The target is the actinomycete UPF0225 protein SAMN05421806_103366: MSRRPKRRAQQPAAQRTPAPPVTAASPCPCGRGNPYGECCGRLHSGAEKAAAPEELMRSRYAAFVVRDEPYLLRTWHPDTRPPGVDFSPGLRWTGLEIEATSEGTAFHGTGTVTFRARYIDAGVLGELHERSRFERVDGAWVYVDGDFLD

The starting design is a 68-residue minibinder: MKKIKKKLRKKLRELLKEYPKQNWKAVFKGMRFFLRLAKKEGVSRKEADKIVKKIFREVKKELKKERQ

Predicted starting complex, target first:
Amino acid sequence: MSRRPKRRAQQPAAQRTPAPPVTAASPCPCGRGNPYGECCGRLHSGAEKAAAPEELMRSRYAAFVVRDEPYLLRTWHPDTRPPGVDFSPGLRWTGLEIEATSEGTAFHGTGTVTFRARYIDAGVLGELHERSRFERVDGAWVYVDGDFLD
Amino acid sequence: MKKIKKKLRKKLRELLKEYPKQNWKAVFKGMRFFLRLAKKEGVSRKEADKIVKKIFREVKKELKKERQ
């Protein structure tokens, strides 16, 4: 129990980041059921690169959950890369469902992933339904852009 | 509601110009903006999602044409 005077306490980060901490032993946010360190954490650390657009999409979703801005920026196509990432304080991600992929094999330079990313904002469930486009740049898959679907 | 949708369209154009290619950022900011303006209209969150995403898609198409 902390004895520090509250007059110097800043608002706890938990009020602005409601998601629980993700550690290497936590279930990976991408939803495959593997521990984070053995799943998307491999990609976030730089030990491996995504082998296909689906794996990249899962790892980028997980990066939004853990707020890994450097990973998101380095996996963004150079032509579409923003100067920074906004993690939408007060929004909590609750799941990812991959619906479809097209192209994106070792013989393709492009690919797409259609998915639903679910969240809670202000106590209400929401969902991003999107088809994302990916390209291979210098041998690595990167995110280009996407279109929201109904 | 027509006036509120006009304001949303203008806001989403500004957001997509300010944050190009950051669709999630723009749509979350657009949603919060719309919900604040439509507070008295009794719009459900599900209905608000539909309205915001529809206008977002329309604005994105408009901006893409302007760049050609």
């Amino acid at each position: 129990m902390s004895r520090r005077p509250k007059r110097r306490a800043q608002q706890p980060a938990a009020q602005r980041t409601p998601a629980p901490p993700v550690t290497a032993a936590s279930p990976c946010p991408c939803g495959r059921g593997n521990p984070y360190g053995e799943c998307c954490g491999r990609l976030h650390s730089g030990a491996e690169k995504a082998a296909a657009p689906e794996e990249l999409m899962r790892s980028r979703y997980a990066a939004f959950v853990v707020r890994d801005e450097p990973y998101l920026l380095r996996t963004w196509h150079p032509d579409t890369r923003p100067p920074g990432v906004d993690f939408s304080p007060g929004l909590r991600w609750t799941g990812l469902e991959i619906e479809a992929t097209s192209e994106g094999t070792a013989f393709h330079g492009t690919g797409t992933v259609t998915f639903r990313a679910r969240y809670i904002d202000a106590g209400v469930l929401g969902e991003l339904h999107e088809r994302s486009r990916f390209e291979r740049v210098d041998g690595a898959w990167v995110y280009v852009d996407g279109d929201f679907l109904d | 509601m027509k006036k509120i949708k006009k304001k949303l369209r203008k806001k989403l154009r500004e957001l997509l110009k300010e944050y190009p290619k950051q669709n999630w950022k723009a749509v979350f900011k657009g949603m919060r903006f719309f919900l604040r303006l439509a507070k008295k209209e009794g719009v459900s969150r599900k209905e608000a999602d539909k309205i915001v995403k529809k206008i977002f898609r329309e604005v994105k198409k408009e901006l893409k044409k302007e760049r050609q």

The target site combines a hydrophobic patch (Phe64, Leu91, Trp93, Tyr119, Leu128) and nearby Phe148 with acidic residues, including Asp86, Asp121, Glu127, Glu130, Asp145 and Asp150. The binder meets it with helices 2 and 3 and the loop before helix 2. All structures and binding effects here are predicted, and none has been measured. Each mutant is made from and compared with the working design, the best so far.

## Arg45 to Lys

Binder Arg45, in helix 3, forms a salt bridge with target Asp121 and rests against Val124. With lysine in its place, the mutant ranks far worse than the start. No reliable binding mode emerges. Since the charge is conserved, arginine's reach or its broad guanidinium group may be what counts.

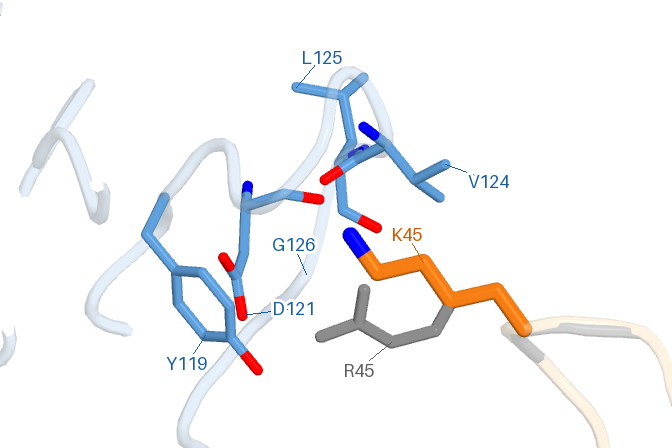
Arg45 to Lys on the earlier pose, with the old side chain gray, the new one orange, and target residues, including Asp121 and Val124, blue. Here and below, any dashes link polar atoms that lie close in one sampled model; a bond that most other predictions lack is treated as absent in the text.

## Phe28 to Met

Phe28, in binder helix 2, nestles among target Leu91, Trp93, Tyr119 and Leu128. Its replacement by methionine scores below the working design. The binder's placement becomes uncertain, suggesting that a flexible chain covers this patch less well than a flat ring.

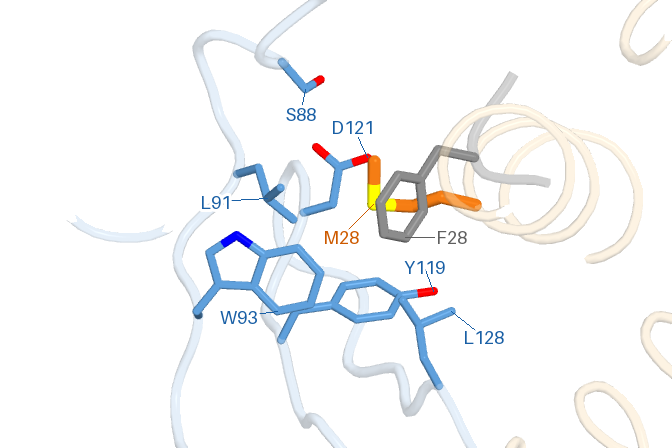
Phe28 to Met, beside target Leu91, Trp93, Tyr119 and Leu128.

## Lys21 to His and Val27 to Ser

This mutant changes binder loop residue Lys21, which touches target Thr80, to His, and helix 2 residue Val27, which touches target Phe148, to Ser. It outperforms the start in silico and becomes the working design.

In a shifted pose, His21 retains Thr80 and hydrogen-bonds to target Asp145, while Ser27 stays against Phe148. Binder Asn23 switches its hydrogen bond from Asp145 to Glu130, Lys25 gains one to the target Asp86 backbone, and Trp24 loses some packing. The rearranged polar network may explain the gain, but this mutant cannot separate the replacements.

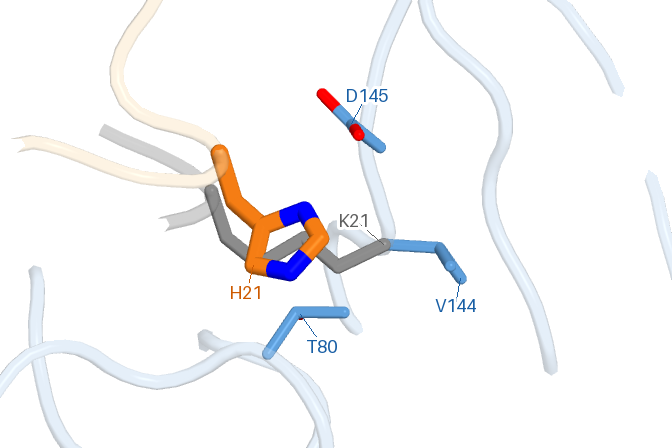
Lys21 to His, with target Thr80, Val144 and Asp145.

## Arg45 to Pro

Binder Arg45 now hydrogen-bonds to the backbone of target Leu125. Proline here ranks far worse, and the complex cannot be modelled with confidence. Proline cannot donate that bond and may also distort helix 3.

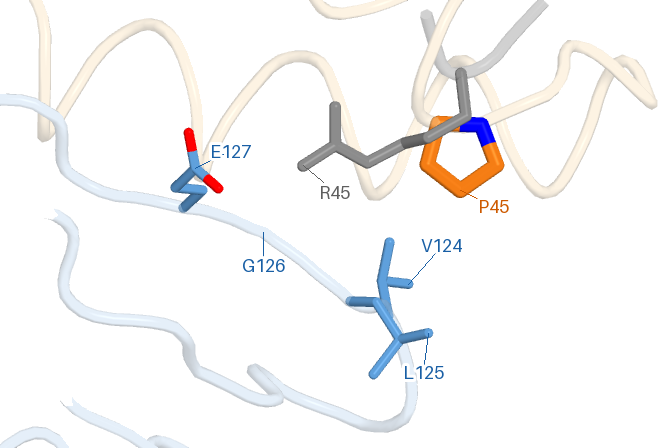
Arg45 to Pro, near target Val124, Leu125 and Glu127.

## Lys53 to Trp

From binder helix 3, Lys53 pairs with target Glu127, touches Phe148 and Asp150, and lies near the like-charged Arg116. The tryptophan mutant underperforms in silico. It adopts a different pose, with Trp53 against the target stretch from Pro83 to Asp86. The lost salt bridge probably helped to orient the helix.

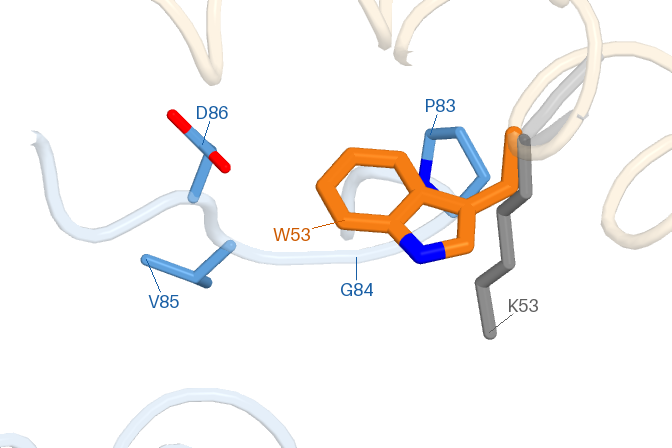
Lys53 to Trp by target Pro83 through Asp86, with the old binder laid onto the new pose.

## His21 to Asn

Asparagine replaces binder His21, which contacts target Thr80 and hydrogen-bonds to Asp145. The mutant scores far below the working design and has no dependable pose. Asparagine can also donate hydrogen bonds, so the size or geometry of the imidazole ring seems to matter.

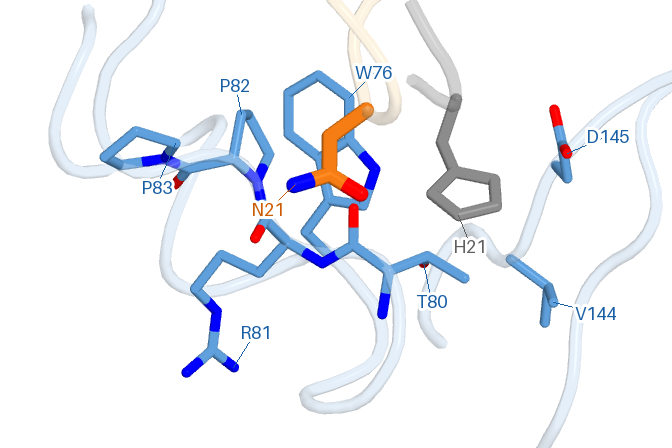
His21 to Asn on the earlier pose, near target Trp76, Thr80 and Asp145.

## Phe28 to Lys

In the working design, Phe28 lies against target Leu91, Tyr119 and Asp121. Lysine at this position ranks far worse, leaving the binding mode unresolved. Although it could in principle pair with Asp121, a charge is probably costly on this largely nonpolar surface, and like methionine it lacks the ring.

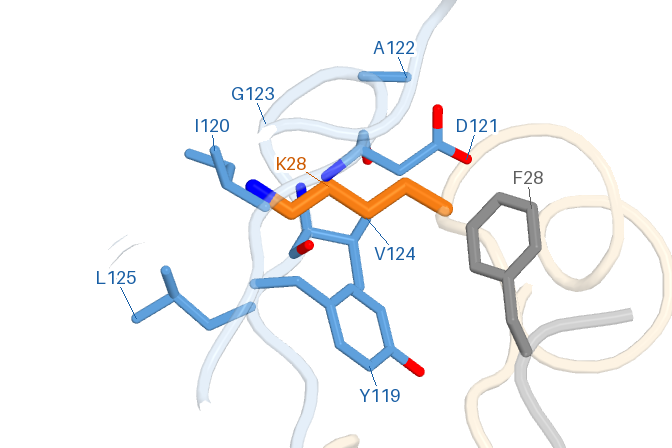
Phe28 to Lys on the earlier pose, with target Tyr119, Asp121 and Val124.

## Gln22 to Phe and Arg32 to Asn

Binder loop residue Gln22, which touches target Trp76 and Pro82, becomes Phe, while Arg32 in helix 2, salt-bridged to target Asp121, becomes Asn. The pair underperforms in silico by a wide margin, and no convincing complex is predicted. Losing the salt bridge is a plausible cause, but so is crowding by the new ring.

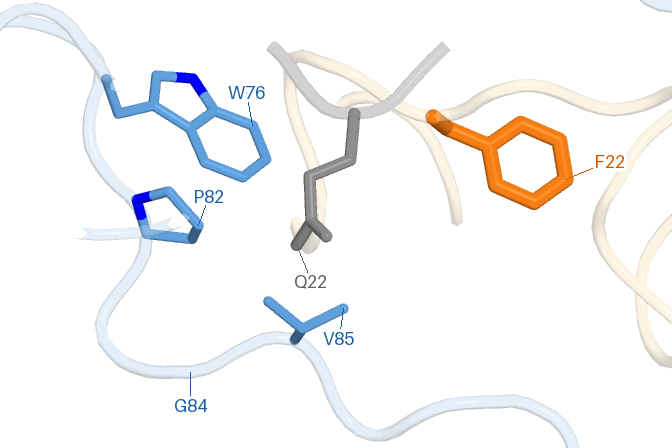
Gln22 to Phe on the earlier pose, beside target Trp76 and Pro82.

## Lys29 to Leu

Lys29, in binder helix 2, makes no persistent contact with the target. The leucine mutant ranks better and is carried forward. Leu29 has no consistent partner either, so contacts do not explain the gain. Leucine may stabilize the helix or ease repulsion within this very basic binder.

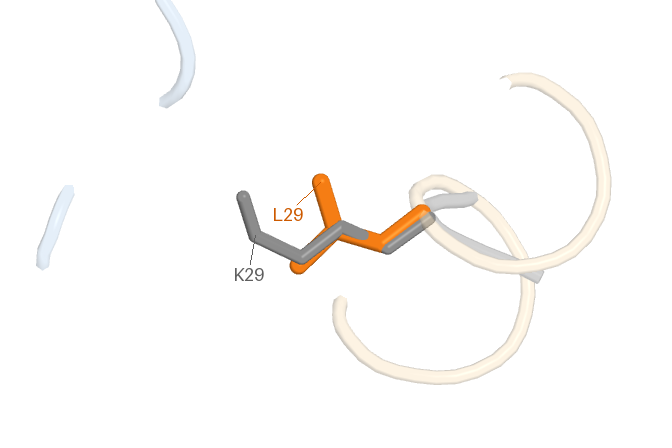
Lys29 to Leu, with no target residue close enough to draw.

## Arg45 to Pro in the Leu29 design

Binder Arg45 only grazes target Leu125 at this stage, and is again replaced by proline. The result scores far below the working design. Pro45 sits against Leu125, but the pose shifts: binder His21 loses target Asp145 and Gln22 loses Trp76. New contacts, such as a hydrogen bond from Arg32 to target Ser88, apparently do not compensate. With so little direct contact to lose at position 45, a disturbed helix is the likelier cause.

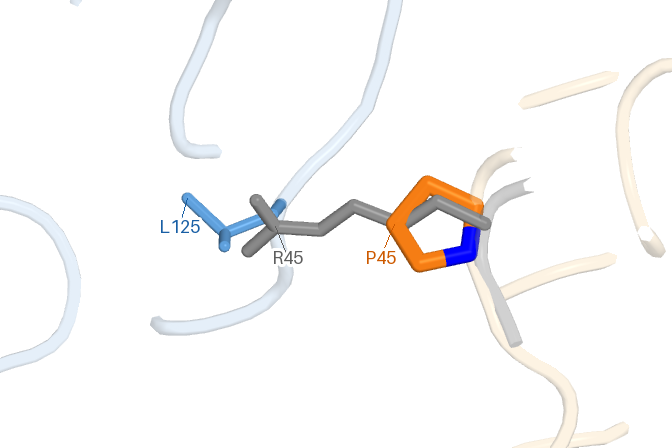
Arg45 to Pro by target Leu125, with the old binder laid onto the new pose.

## Lys25 to Met

Lys25, in binder helix 2, holds target Asp86 through a salt bridge and a hydrogen bond to its backbone. Methionine ranks far worse, with no well-defined placement on the target. It is similar in length but uncharged, which points to the amino group as the useful feature.

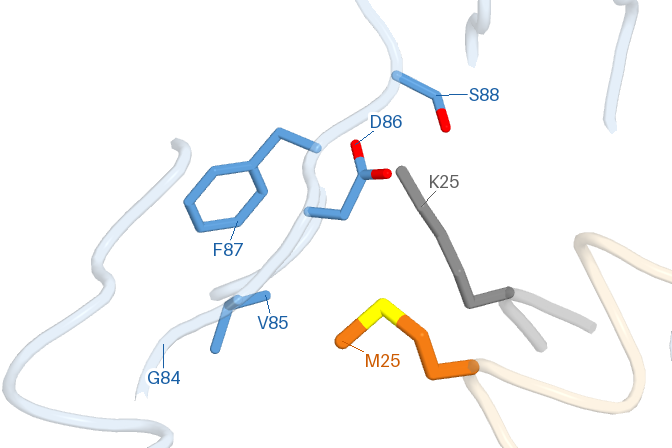
Lys25 to Met, with target Val85, Asp86 and Phe87.

## His21 to Lys

Binder His21, still against target Thr80 and bonded to Asp145, reverts to the original lysine. This mutant greatly underperforms in silico and yields no trustworthy pose. A positive charge near Asp145 appears to be no substitute for the ring. The reversion isolates a contribution from His21, at least with Ser27 and Leu29 present.

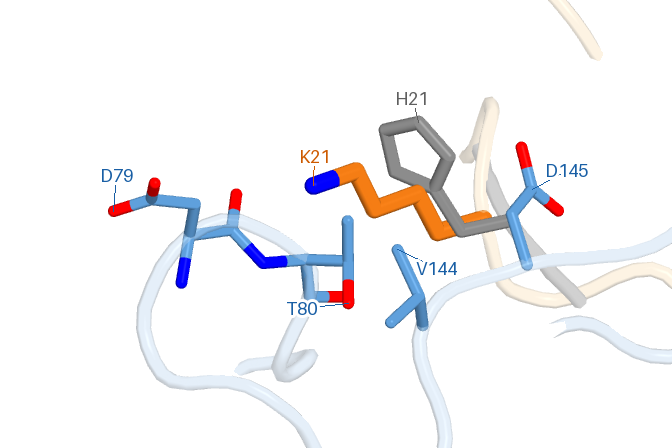
His21 to Lys on the earlier pose, near target Asp79, Thr80 and Asp145.

## Arg57 to Tyr

In binder helix 3, Arg57 leans on target Phe148 and forms a salt bridge with Asp150. Tyrosine scores far below arginine here, and the binder cannot be placed reliably. A ring might still pack with Phe148, but it cannot balance the charge of Asp150, which may account for the drop.

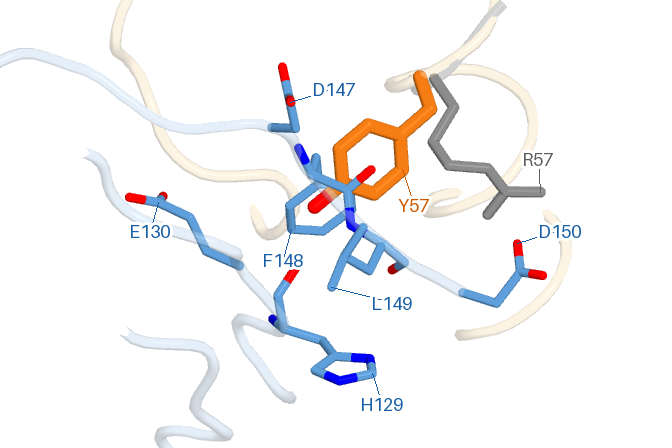
Arg57 to Tyr on the earlier pose, with target Phe148, Leu149 and Asp150.

## Arg32 to His

Binder Arg32, the salt-bridge partner of target Asp121, is now changed alone, to histidine. The mutant ranks far worse, and its pose is uncertain. Histidine, like the earlier asparagine, is shorter and largely neutral, so this position probably needs a long, positive side chain.

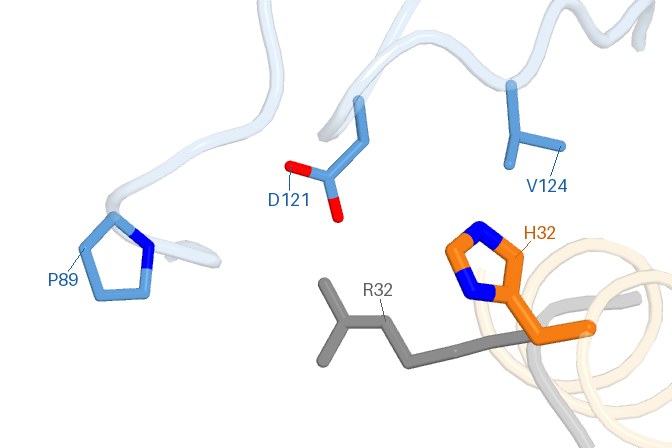
Arg32 to His, beside target Pro89, Asp121 and Val124.

## Lys53 to Met

Methionine replaces binder Lys53, which still pairs with target Glu127 and touches Phe148 and Asp150, near Arg116. The working design scores above this mutant. The pose shifts, Met53 finds no lasting contact, and binder Asn23 loses its packing against target Glu130. Together with the tryptophan result, this suggests that attraction to Glu127 outweighs repulsion from Arg116.

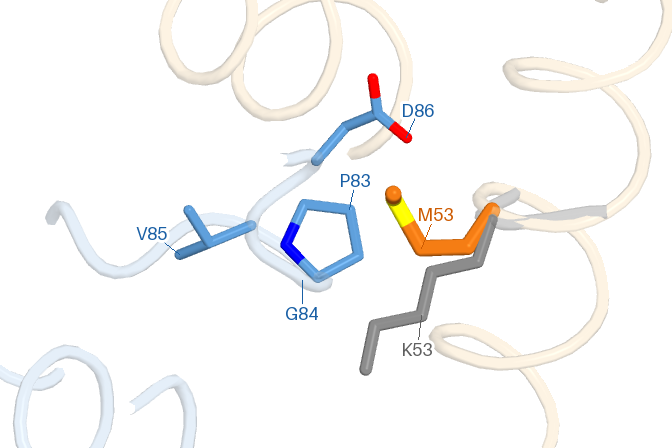
Lys53 to Met near target Pro83 through Asp86, with the old binder laid onto the new pose.

## Trp24 to Met

Trp24, in binder helix 2, sits against target Phe64 and Trp93. With methionine there, the mutant ranks far better and becomes the working design.

Met24 keeps both partners and adds target Leu128. Binder Asn23 also settles against Leu128 and Phe148, and Leu16 reaches Phe148, although Ser27 and Lys53 lose that residue and Phe28 loses Asp121. A slimmer, flexible side chain probably fits this part of the patch better than the rigid indole, letting its neighbors repack.

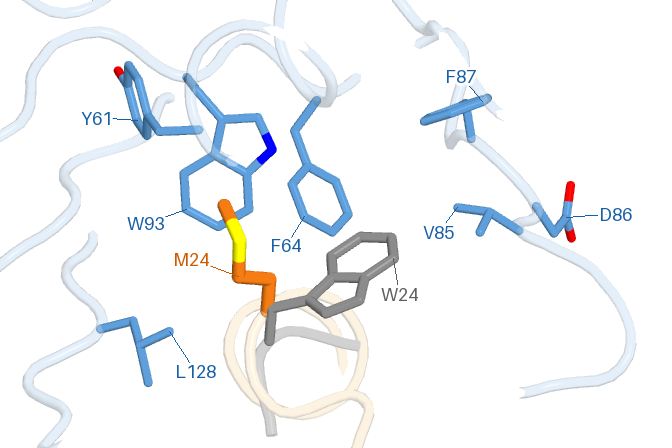
Trp24 to Met, among target Phe64, Trp93 and Leu128.

## Leu16 to Val and Arg57 to Lys

Leu16, in binder helix 1, touches target Phe148 and becomes Val, while Arg57, which contacts Phe148 and pairs with Asp150, becomes Lys. The combination scores far below the working design.

Val16 only brushes Phe148, whereas Lys57 preserves the arginine's contacts. Elsewhere, binder Lys25 loses its hydrogen bond to the target Asp86 backbone, and Asp49 gains one to that of Glu127. Valine's shorter reach and lower helix propensity may be responsible, but neither replacement is tested alone.

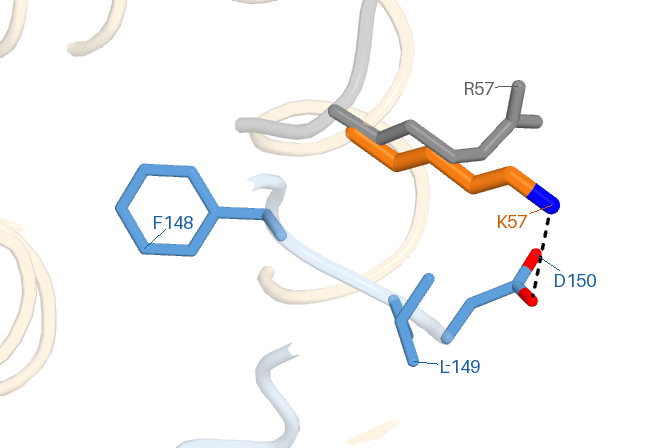
Arg57 to Lys, with target Phe148, Leu149 and Asp150.

## The final design and the target's preferences

The best design carries Lys21 to His, Trp24 to Met, Val27 to Ser and Lys29 to Leu. It ranks far better than the start, and its interface is predicted with confidence.

Its sequence is: MKKIKKKLRKKLRELLKEYPHQNMKASFLGMRFFLRLAKKEGVSRKEADKIVKKIFREVKKELKKERQ

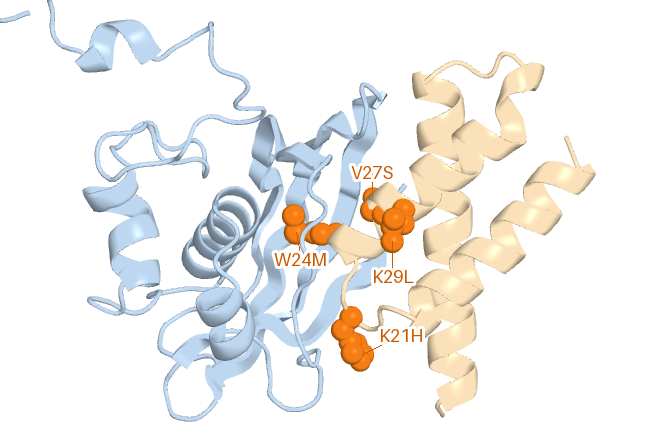
The final complex, with the target pale blue, the binder pale orange, and side chains that differ from the start as orange spheres.

The predictions favor a hydrophobic center matched in shape to the target: flexible methionine at binder position 24, against Phe64, Trp93 and Leu128, and an aromatic ring at 28, against Leu91 and Tyr119. Histidine is preferred at 21, where it meets target Thr80 and Asp145. Binder Leu16, Asn23, Phe56 and Lys60 gather around target Phe148, though their individual contributions, like that of Ser27, are untested. Away from the interface, leucine is favored over lysine at 29.

Around this center, the predictions favor long, positive side chains facing the target's acids: binder Lys25 with Asp86, Arg32 with Asp121, Lys53 with Glu127 and Arg57 with Asp150. Arginine is also preferred at 45, despite its modest final contact. They argue against neutralizing those charges, putting proline at 45, giving up the rings at 21 and 28, or filling position 24 with bulky tryptophan.